# Antibody variants against a DUF6566 domain-containing protein

The target was a bacterial DUF6566 domain-containing protein.

Target sequence: MQYFKGRSHAMNGIPYKGYEIRPTPMQLADTGEWNMELYISKDSGNEITERKFSAGNTFTTKEEAIQHCINFGKQIIDGKSENCTVADL

Starting antibody Fv, with heavy (HC) and light (LC) chains each numbered sequentially: VH: QVQLQQSGPEDVKPGASVKISCKASGYSISSGNARWNWVKQSPGKGLEWLAHIFANGYPFYNPSLKSRATLTVDKSSSTVYLELRSLTSEDSSVYYCARLERIDGTGLMDYWGQGTTVTVSS VL: DIVMTQTPSSLPVSLGDQASISCRSSQSLLTDNGINLLEWYLQKPGQSPKLLIYKASTRFSGVPDRFSGSGSGTDFTLKISRVEAEDLGIYYCFQGFTGIYTFGAGTKLELK

Predicted starting complex, target first:
Amino acid sequence: MQYFKGRSHAMNGIPYKGYEIRPTPMQLADTGEWNMELYISKDSGNEITERKFSAGNTFTTKEEAIQHCINFGKQIIDGKSENCTVADL
Amino acid sequence: QVQLQQSGPEDVKPGASVKISCKASGYSISSGNARWNWVKQSPGKGLEWLAHIFANGYPFYNPSLKSRATLTVDKSSSTVYLELRSLTSEDSSVYYCARLERIDGTGLMDYWGQGTTVTVSS
Amino acid sequence: DIVMTQTPSSLPVSLGDQASISCRSSQSLLTDNGINLLEWYLQKPGQSPKLLIYKASTRFSGVPDRFSGSGSGTDFTLKISRVEAEDLGIYYCFQGFTGIYTFGAGTKLELK
């Protein structure tokens, strides 16, 4: 079942090649660092599908984490990630 | 006791590619949050950060590279590679690798390689 | 990108002088945890850069106490209380606050 959430066309994300990348880094309680956590969504006209991605990388600032989420999201969409894909969306 | 040993100097023609290595000894590249950076220094000029890669193979590039660079890591040999393509005379520089490790609550470039001189001449 | 503006570009000194180098960032380097992500590096002639100061004011291991860093937010200073010959070289400030790391243009500490 496809999961629809939030504002449809106005999701707070970065458009890239027909997808939207939405960084959602979380601050870790023990270190104060920010994780690399993001959503990639695709609007196919009748529904919006999305998938969450994360990696074990952490960053000192939220700003740095956001930049890395965007970069990682683009790598996933471009098919340049070994373990992460959106080809089936 | 960590040491970073870089490959030797490169003399190349415009349009060629180079691949520079940086081998860590006294430290095993493994899963973790350490990053392996590359820093460029042009003759008589300052330092420019180029890119870094994590042990898990996730790279991040300065847009100034214009997609001409590829970083890779070989965990089995504890070696990081920087490949630069479509070289011009503006790429003639010394290239440093540096480990960024989380120390005392922040990331620090605590160990640097000796540098690799790349000369691009027509 | 965060622009790091270093002054002066060249600082001629006599041995034993006090030296002062300024670094200004185009935006605050102060984290939510109260840490300034500002570092100072020294590159001696023919050598790789070496870390001197991190978190604006913390000396890295093995760095003499004649080196001190100060400042917060956007304005930072490196001071050398009594310059020695081994201190000559080019000093760089550095920020790791954003994902694209940047250095200042450098300050050459040299003999008069």

All structures and binding changes here were computed, not measured.

1. The first variant had leucine in place of HC Phe54, whose ring lay against the target's Asn57 and Phe59. Predicted binding was reduced. The complex could not be modelled reliably, but this patch may need a broad aromatic face. The starting design remained the template for further replacements.

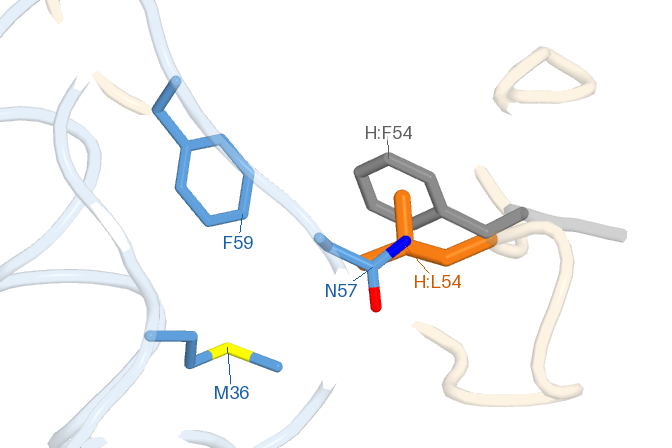
Leucine in place of HC Phe54 near target Met36, Asn57 and Phe59, with the old side chain gray, the new one orange and the target's residues blue. Each close-up shows one of several predicted models, with close polar atoms joined by dashes; some don't hold up in repeat predictions, and the text doesn't count them.

2. Glycine went in place of HC Phe60, which rested on target His68 and Asn71, and tyrosine in place of HC Arg102, which formed a salt bridge with target Glu33. The pair was strongly disfavored by the calculation, and no dependable binding pose emerged. Losing either the ring or the positive charge could have been responsible.

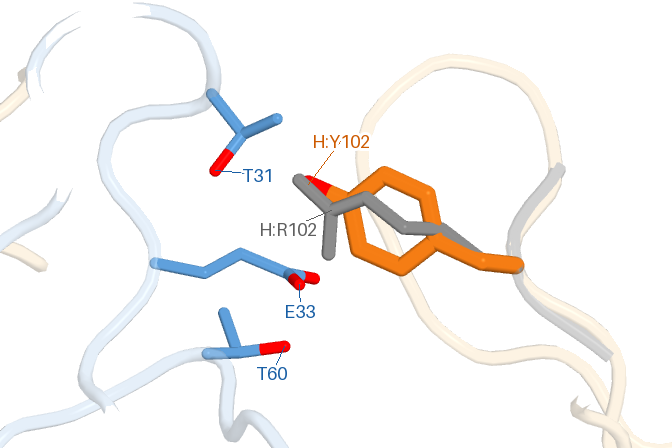
Tyrosine in place of HC Arg102, overlaid on the earlier design's pose, with target Thr31, Glu33 and Thr60.

3. Serine was tried in place of LC Gly99, whose backbone hydrogen-bonded to target Gln67. Predicted binding was essentially unchanged. Serine kept that bond, added its own to Gln67, and touched Gln67 and His68. There seemed to be room for a small side chain, but the extra contacts brought no clear benefit, and glycine stayed.

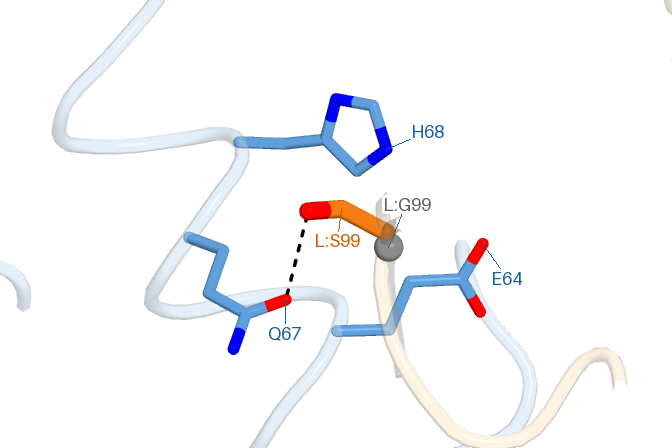
Serine in place of LC Gly99, with target Glu64, Gln67 and His68.

4. This variant combined arginine in place of HC Gly107, which only grazed target Thr60, with tyrosine in place of LC Phe97, which lay on target Thr61 and Glu63 and made a backbone hydrogen bond to Thr61. Predicted affinity increased, and both replacements entered the template. Arg107 reached Glu33 to form a salt bridge, while Tyr97 kept the phenylalanine's contacts. The new charge pairing is a plausible explanation, although neither replacement was tested alone.

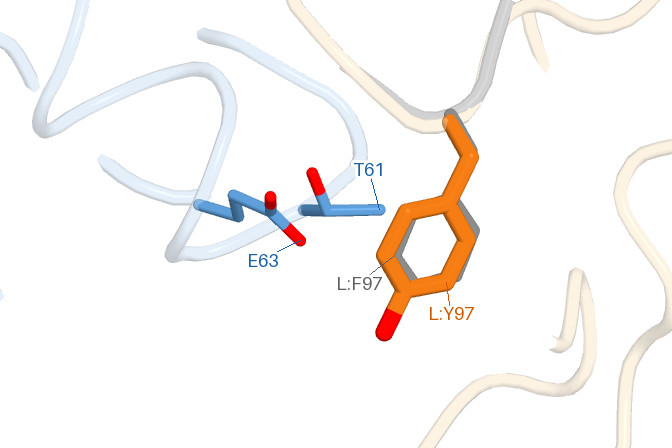
Tyrosine in place of LC Phe97, with target Thr61 and Glu63.

5. Next came isoleucine in place of LC Leu37, which sat against target Thr60, and asparagine in place of LC Tyr97, whose ring covered target Thr61 and Glu63. The result was a poorer predicted binder. Isoleucine still touched Thr60, but asparagine retained only the backbone bond to Thr61. The lost ring packing was the likelier cause, though isoleucine's different branching may also have mattered.

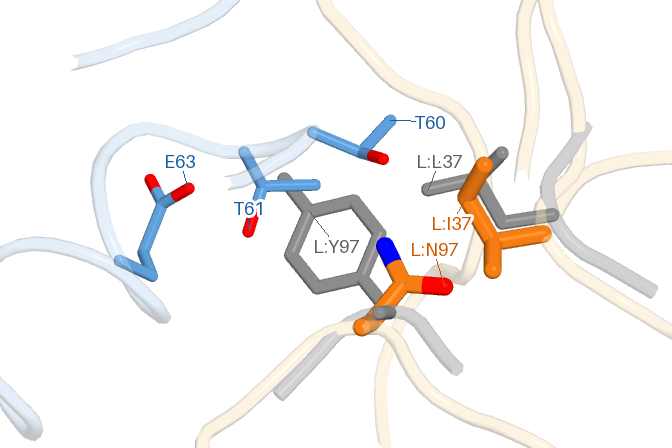
Asparagine in place of LC Tyr97 and isoleucine in place of LC Leu37, with target Thr60, Thr61 and Glu63.

6. Valine was put in place of LC Thr98, which leaned on target Glu63. The replacement was computed to be favorable and joined the template. Valine nestled against Glu63, Glu64 and Gln67, and further packing appeared between LC Tyr101 and target Glu64, HC Phe60 and target Gln67, and HC Tyr58 and target Asn57. Valine has threonine's shape with a methyl group instead of the hydroxyl, so it probably better suited the carbon stems of these polar target side chains.

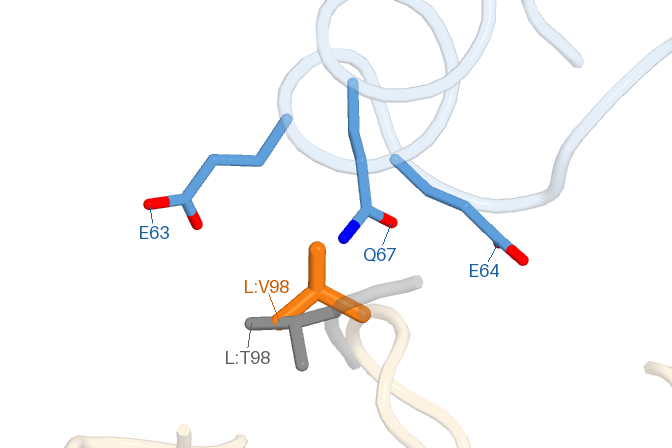
Valine in place of LC Thr98, with target Glu63, Glu64 and Gln67.

7. The same position then received serine in place of LC Val98, which had packed against target Glu63, Glu64 and Gln67. Predicted affinity decreased. Serine hardly reached Glu64 and Gln67, and LC Tyr101 lost its packing on Glu64. With valine ahead of both threonine and serine, the site appeared to prefer nonpolar bulk to a hydroxyl.

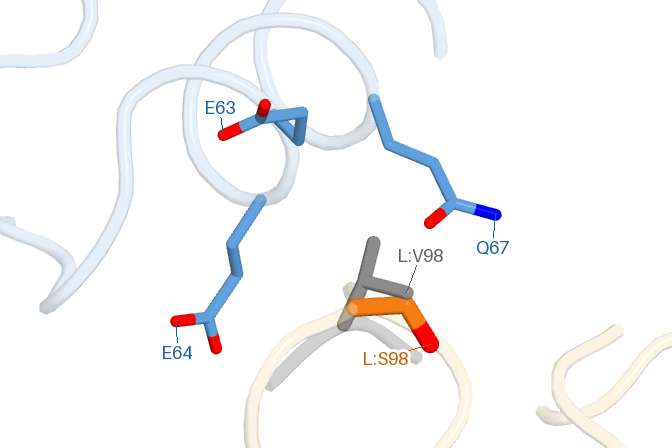
Serine in place of LC Val98, with target Glu63, Glu64 and Gln67.

8. Lysine in place of HC Arg107, a salt-bridge partner of target Glu33, was paired with arginine in place of LC Tyr97, which lay across target Thr61 and Glu63. The calculation disfavored the combination. Lys107 paired with Glu64 instead, and Arg97 formed a salt bridge with Glu63 but gave up the packing and the backbone bond to Thr61. HC Arg102 also lost touch with target Thr31, as did LC Leu37 with target Thr60. The new salt bridges apparently could not make up for these losses.

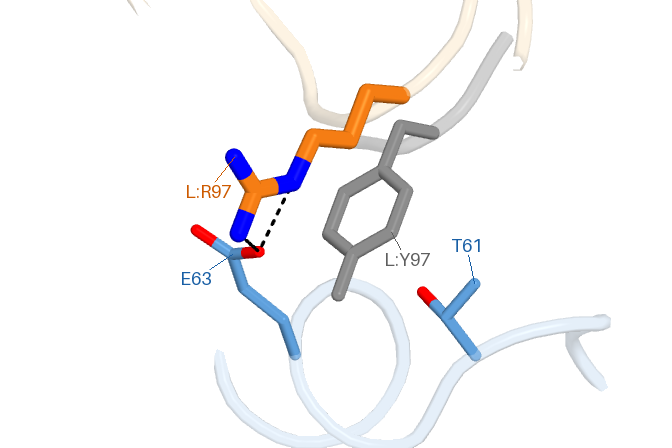
Arginine in place of LC Tyr97, with target Thr61 and Glu63.

9. Leucine went in place of HC Phe60, which spanned target Gln67, His68 and Asn71, and phenylalanine returned in place of LC Tyr97, on target Thr61 and Glu63. Predicted binding was greatly reduced. Leu60 kept His68 and Asn71 but no longer reached Gln67, while Phe97 made the same contacts as tyrosine. This hints that the ring at HC position 60 mattered, but so modest a change in contacts does not fully explain the drop.

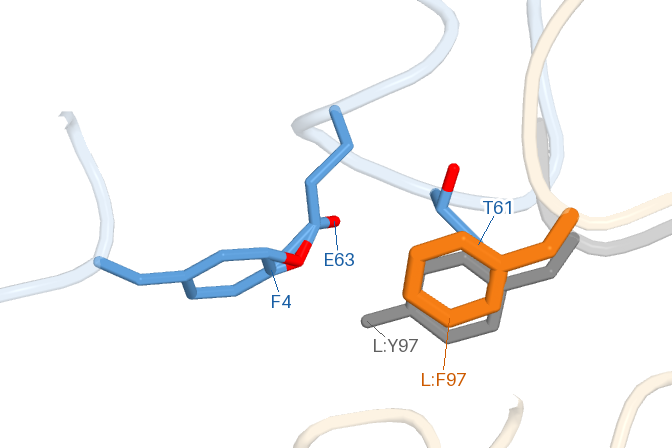
Phenylalanine in place of LC Tyr97, with target Phe4, Thr61 and Glu63.

10. Arginine was introduced in place of HC Tyr58, and phenylalanine in place of LC Leu37, the neighbor of target Thr60. Tyr58 had fitted among target Met36, Asn57, His68 and Phe72, hydrogen-bonding to His68 and Asn71. This was a far poorer predicted binder, and its placement on the target was uncertain. A flexible, charged side chain would probably sit badly in that partly hydrophobic site, although crowding by Phe37 could also have contributed.

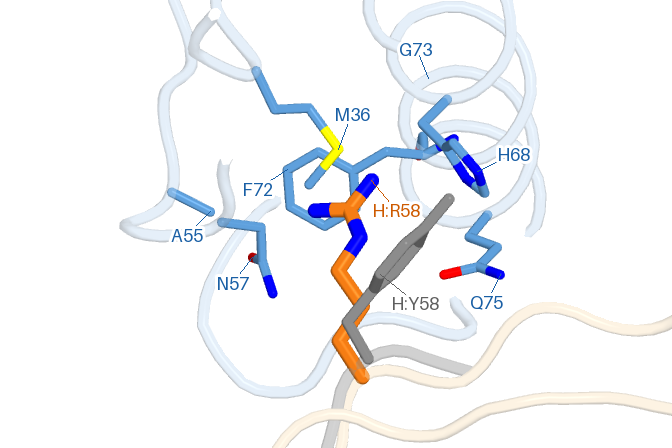
Arginine in place of HC Tyr58, overlaid on the earlier design's pose, with nearby target residues including Met36, Asn57, His68 and Phe72.

11. Two neighbors changed together, with serine in place of HC Pro59, whose backbone bonded to target Gln75, and tyrosine in place of HC Phe60, which rested on target Gln67, His68 and Asn71. Predicted binding was improved, and this variant became the template. Tyr60 preserved the ring packing and added a hydrogen bond to Gln67. The Ser59 backbone bonded to both Asn71 and Gln75, and HC Asn56 gained a bond to the backbone of target Ala55. The added hydroxyl and a less constrained loop may both have helped.

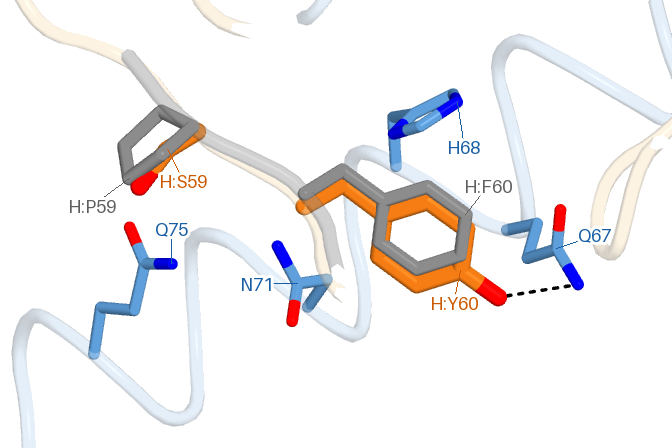
Tyrosine in place of HC Phe60 and serine in place of HC Pro59, with target Gln67, His68, Asn71 and Gln75.

12. Proline was restored in place of HC Ser59, whose backbone bonded to target Asn71 and Gln75, while Tyr60 was left alone. The reversal was computed to be unfavorable, so serine itself contributed in this setting. Proline kept those backbone bonds, and HC Tyr58 and Arg102 even gained some packing, but HC Asn56 lost its bond to target Ala55. Proline's rigidity may have kept the loop from settling as well.

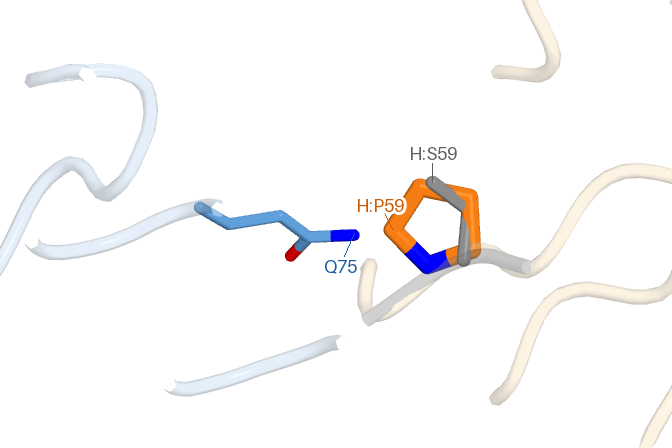
Proline in place of HC Ser59, with target Gln75.

13. Histidine was tested in place of LC Thr31, which just brushed target Thr61. Predicted affinity decreased, so threonine stayed. Histidine packed against Thr61 and hydrogen-bonded to the backbone of target Thr60, gains that leave the decline unexplained.

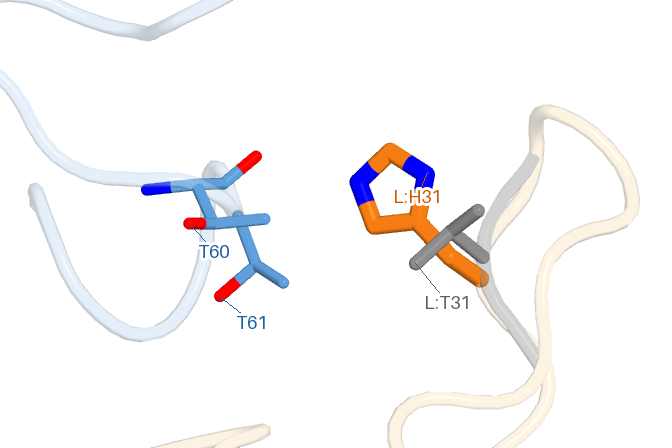
Histidine in place of LC Thr31, with target Thr60 and Thr61.

14. This variant had proline in place of HC Arg107 and phenylalanine in place of LC Tyr97. In the current template, Arg107 paired with target Glu33 and hydrogen-bonded to Thr58, while Tyr97 had added a hydrogen bond to target Glu63 to its earlier contacts. The variant was disfavored by the calculation. Pro107 merely packed on Thr60, and Phe97 kept its other contacts but lacked the hydroxyl for Glu63. Either polar loss could explain the result, even though HC Asn33 picked up bonds to target Thr58.

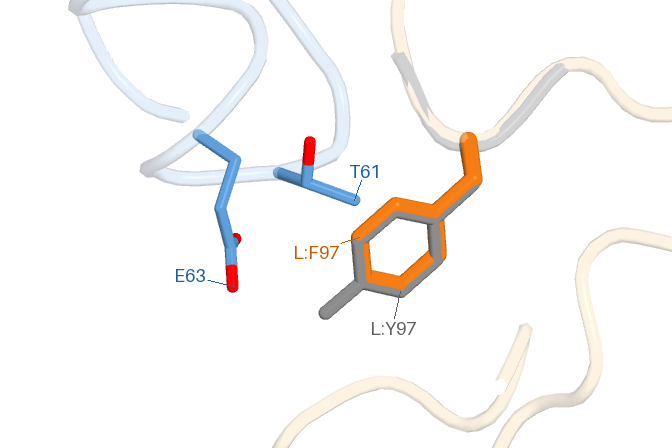
Phenylalanine in place of LC Tyr97, with target Thr61 and Glu63.

15. Histidine went in place of HC Arg107, the partner of target Glu33 and Thr58, and asparagine in place of LC Gly99, whose backbone bonded to target Gln67. Predicted binding was reduced. His107, shorter and usually uncharged, bonded to Thr60 instead. Asn99 kept the backbone bond and added one to target His68, but LC Tyr101 lost its own bond to His68, and HC Asn56 its bond to target Ala55. The missing salt bridge and competition for His68 were both possible causes.

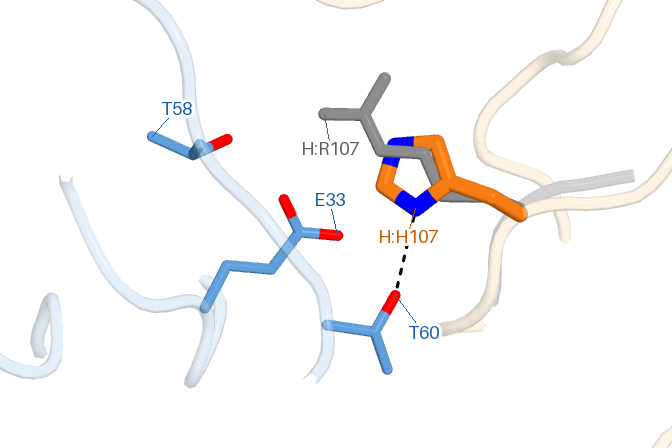
Histidine in place of HC Arg107, with target Glu33, Thr58 and Thr60.

The best design overall was variant 11, a far better predicted binder than the start, with a confidently modelled interface. It carried Ser59, Tyr60 and Arg107 in the HC, and Tyr97 and Val98 in the LC.

Final sequence: VH: QVQLQQSGPEDVKPGASVKISCKASGYSISSGNARWNWVKQSPGKGLEWLAHIFANGYSYYNPSLKSRATLTVDKSSSTVYLELRSLTSEDSSVYYCARLERIDGTRLMDYWGQGTTVTVSS VL: DIVMTQTPSSLPVSLGDQASISCRSSQSLLTDNGINLLEWYLQKPGQSPKLLIYKASTRFSGVPDRFSGSGSGTDFTLKISRVEAEDLGIYYCFQGYVGIYTFGAGTKLELK

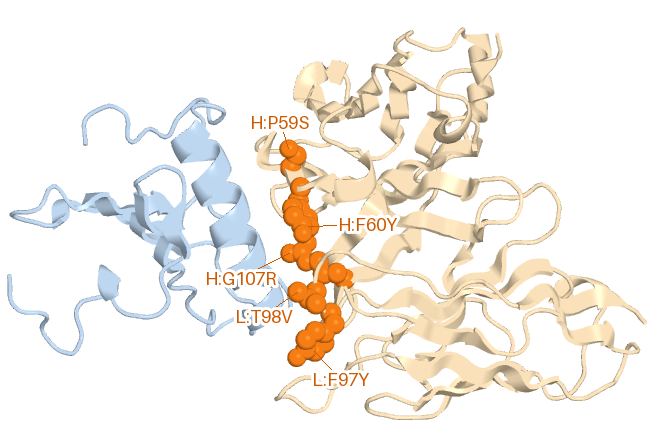
The final complex, with the target pale blue, the binder pale orange and the side chains that differ from the start as orange spheres.

The predictions favored aromatic rings against the target's helix and adjoining loop. HC Phe54 covered target Asn57 and Phe59, HC Tyr58 lay among Met36, His68 and Phe72, HC Tyr60 spanned Gln67, His68 and Asn71, and LC Tyr97 rested on Thr61 and Glu63. Around the rings, the calculation preferred a compact nonpolar valine at LC 98, serine over proline at HC 59, and a small residue at LC 99.

The favored design also met the target's glutamates with arginines, using HC Arg102 and Arg107 for Glu33, and HC Arg35 for Glu64 alongside a hydrogen bond from LC Tyr101. Arg35 and Tyr101 were never varied, and HC 58, 60, 102 and 107 and LC 97 changed only in paired replacements, so their individual roles remain inferred.

The predictions argued against swapping the rings for nonaromatic side chains, giving up the arginines near target Glu33, or placing a hydroxyl at LC 98 or histidine at LC 31. A new hydrogen bond or salt bridge was no guarantee of better predicted binding, and the favored replacements built on the packing already there.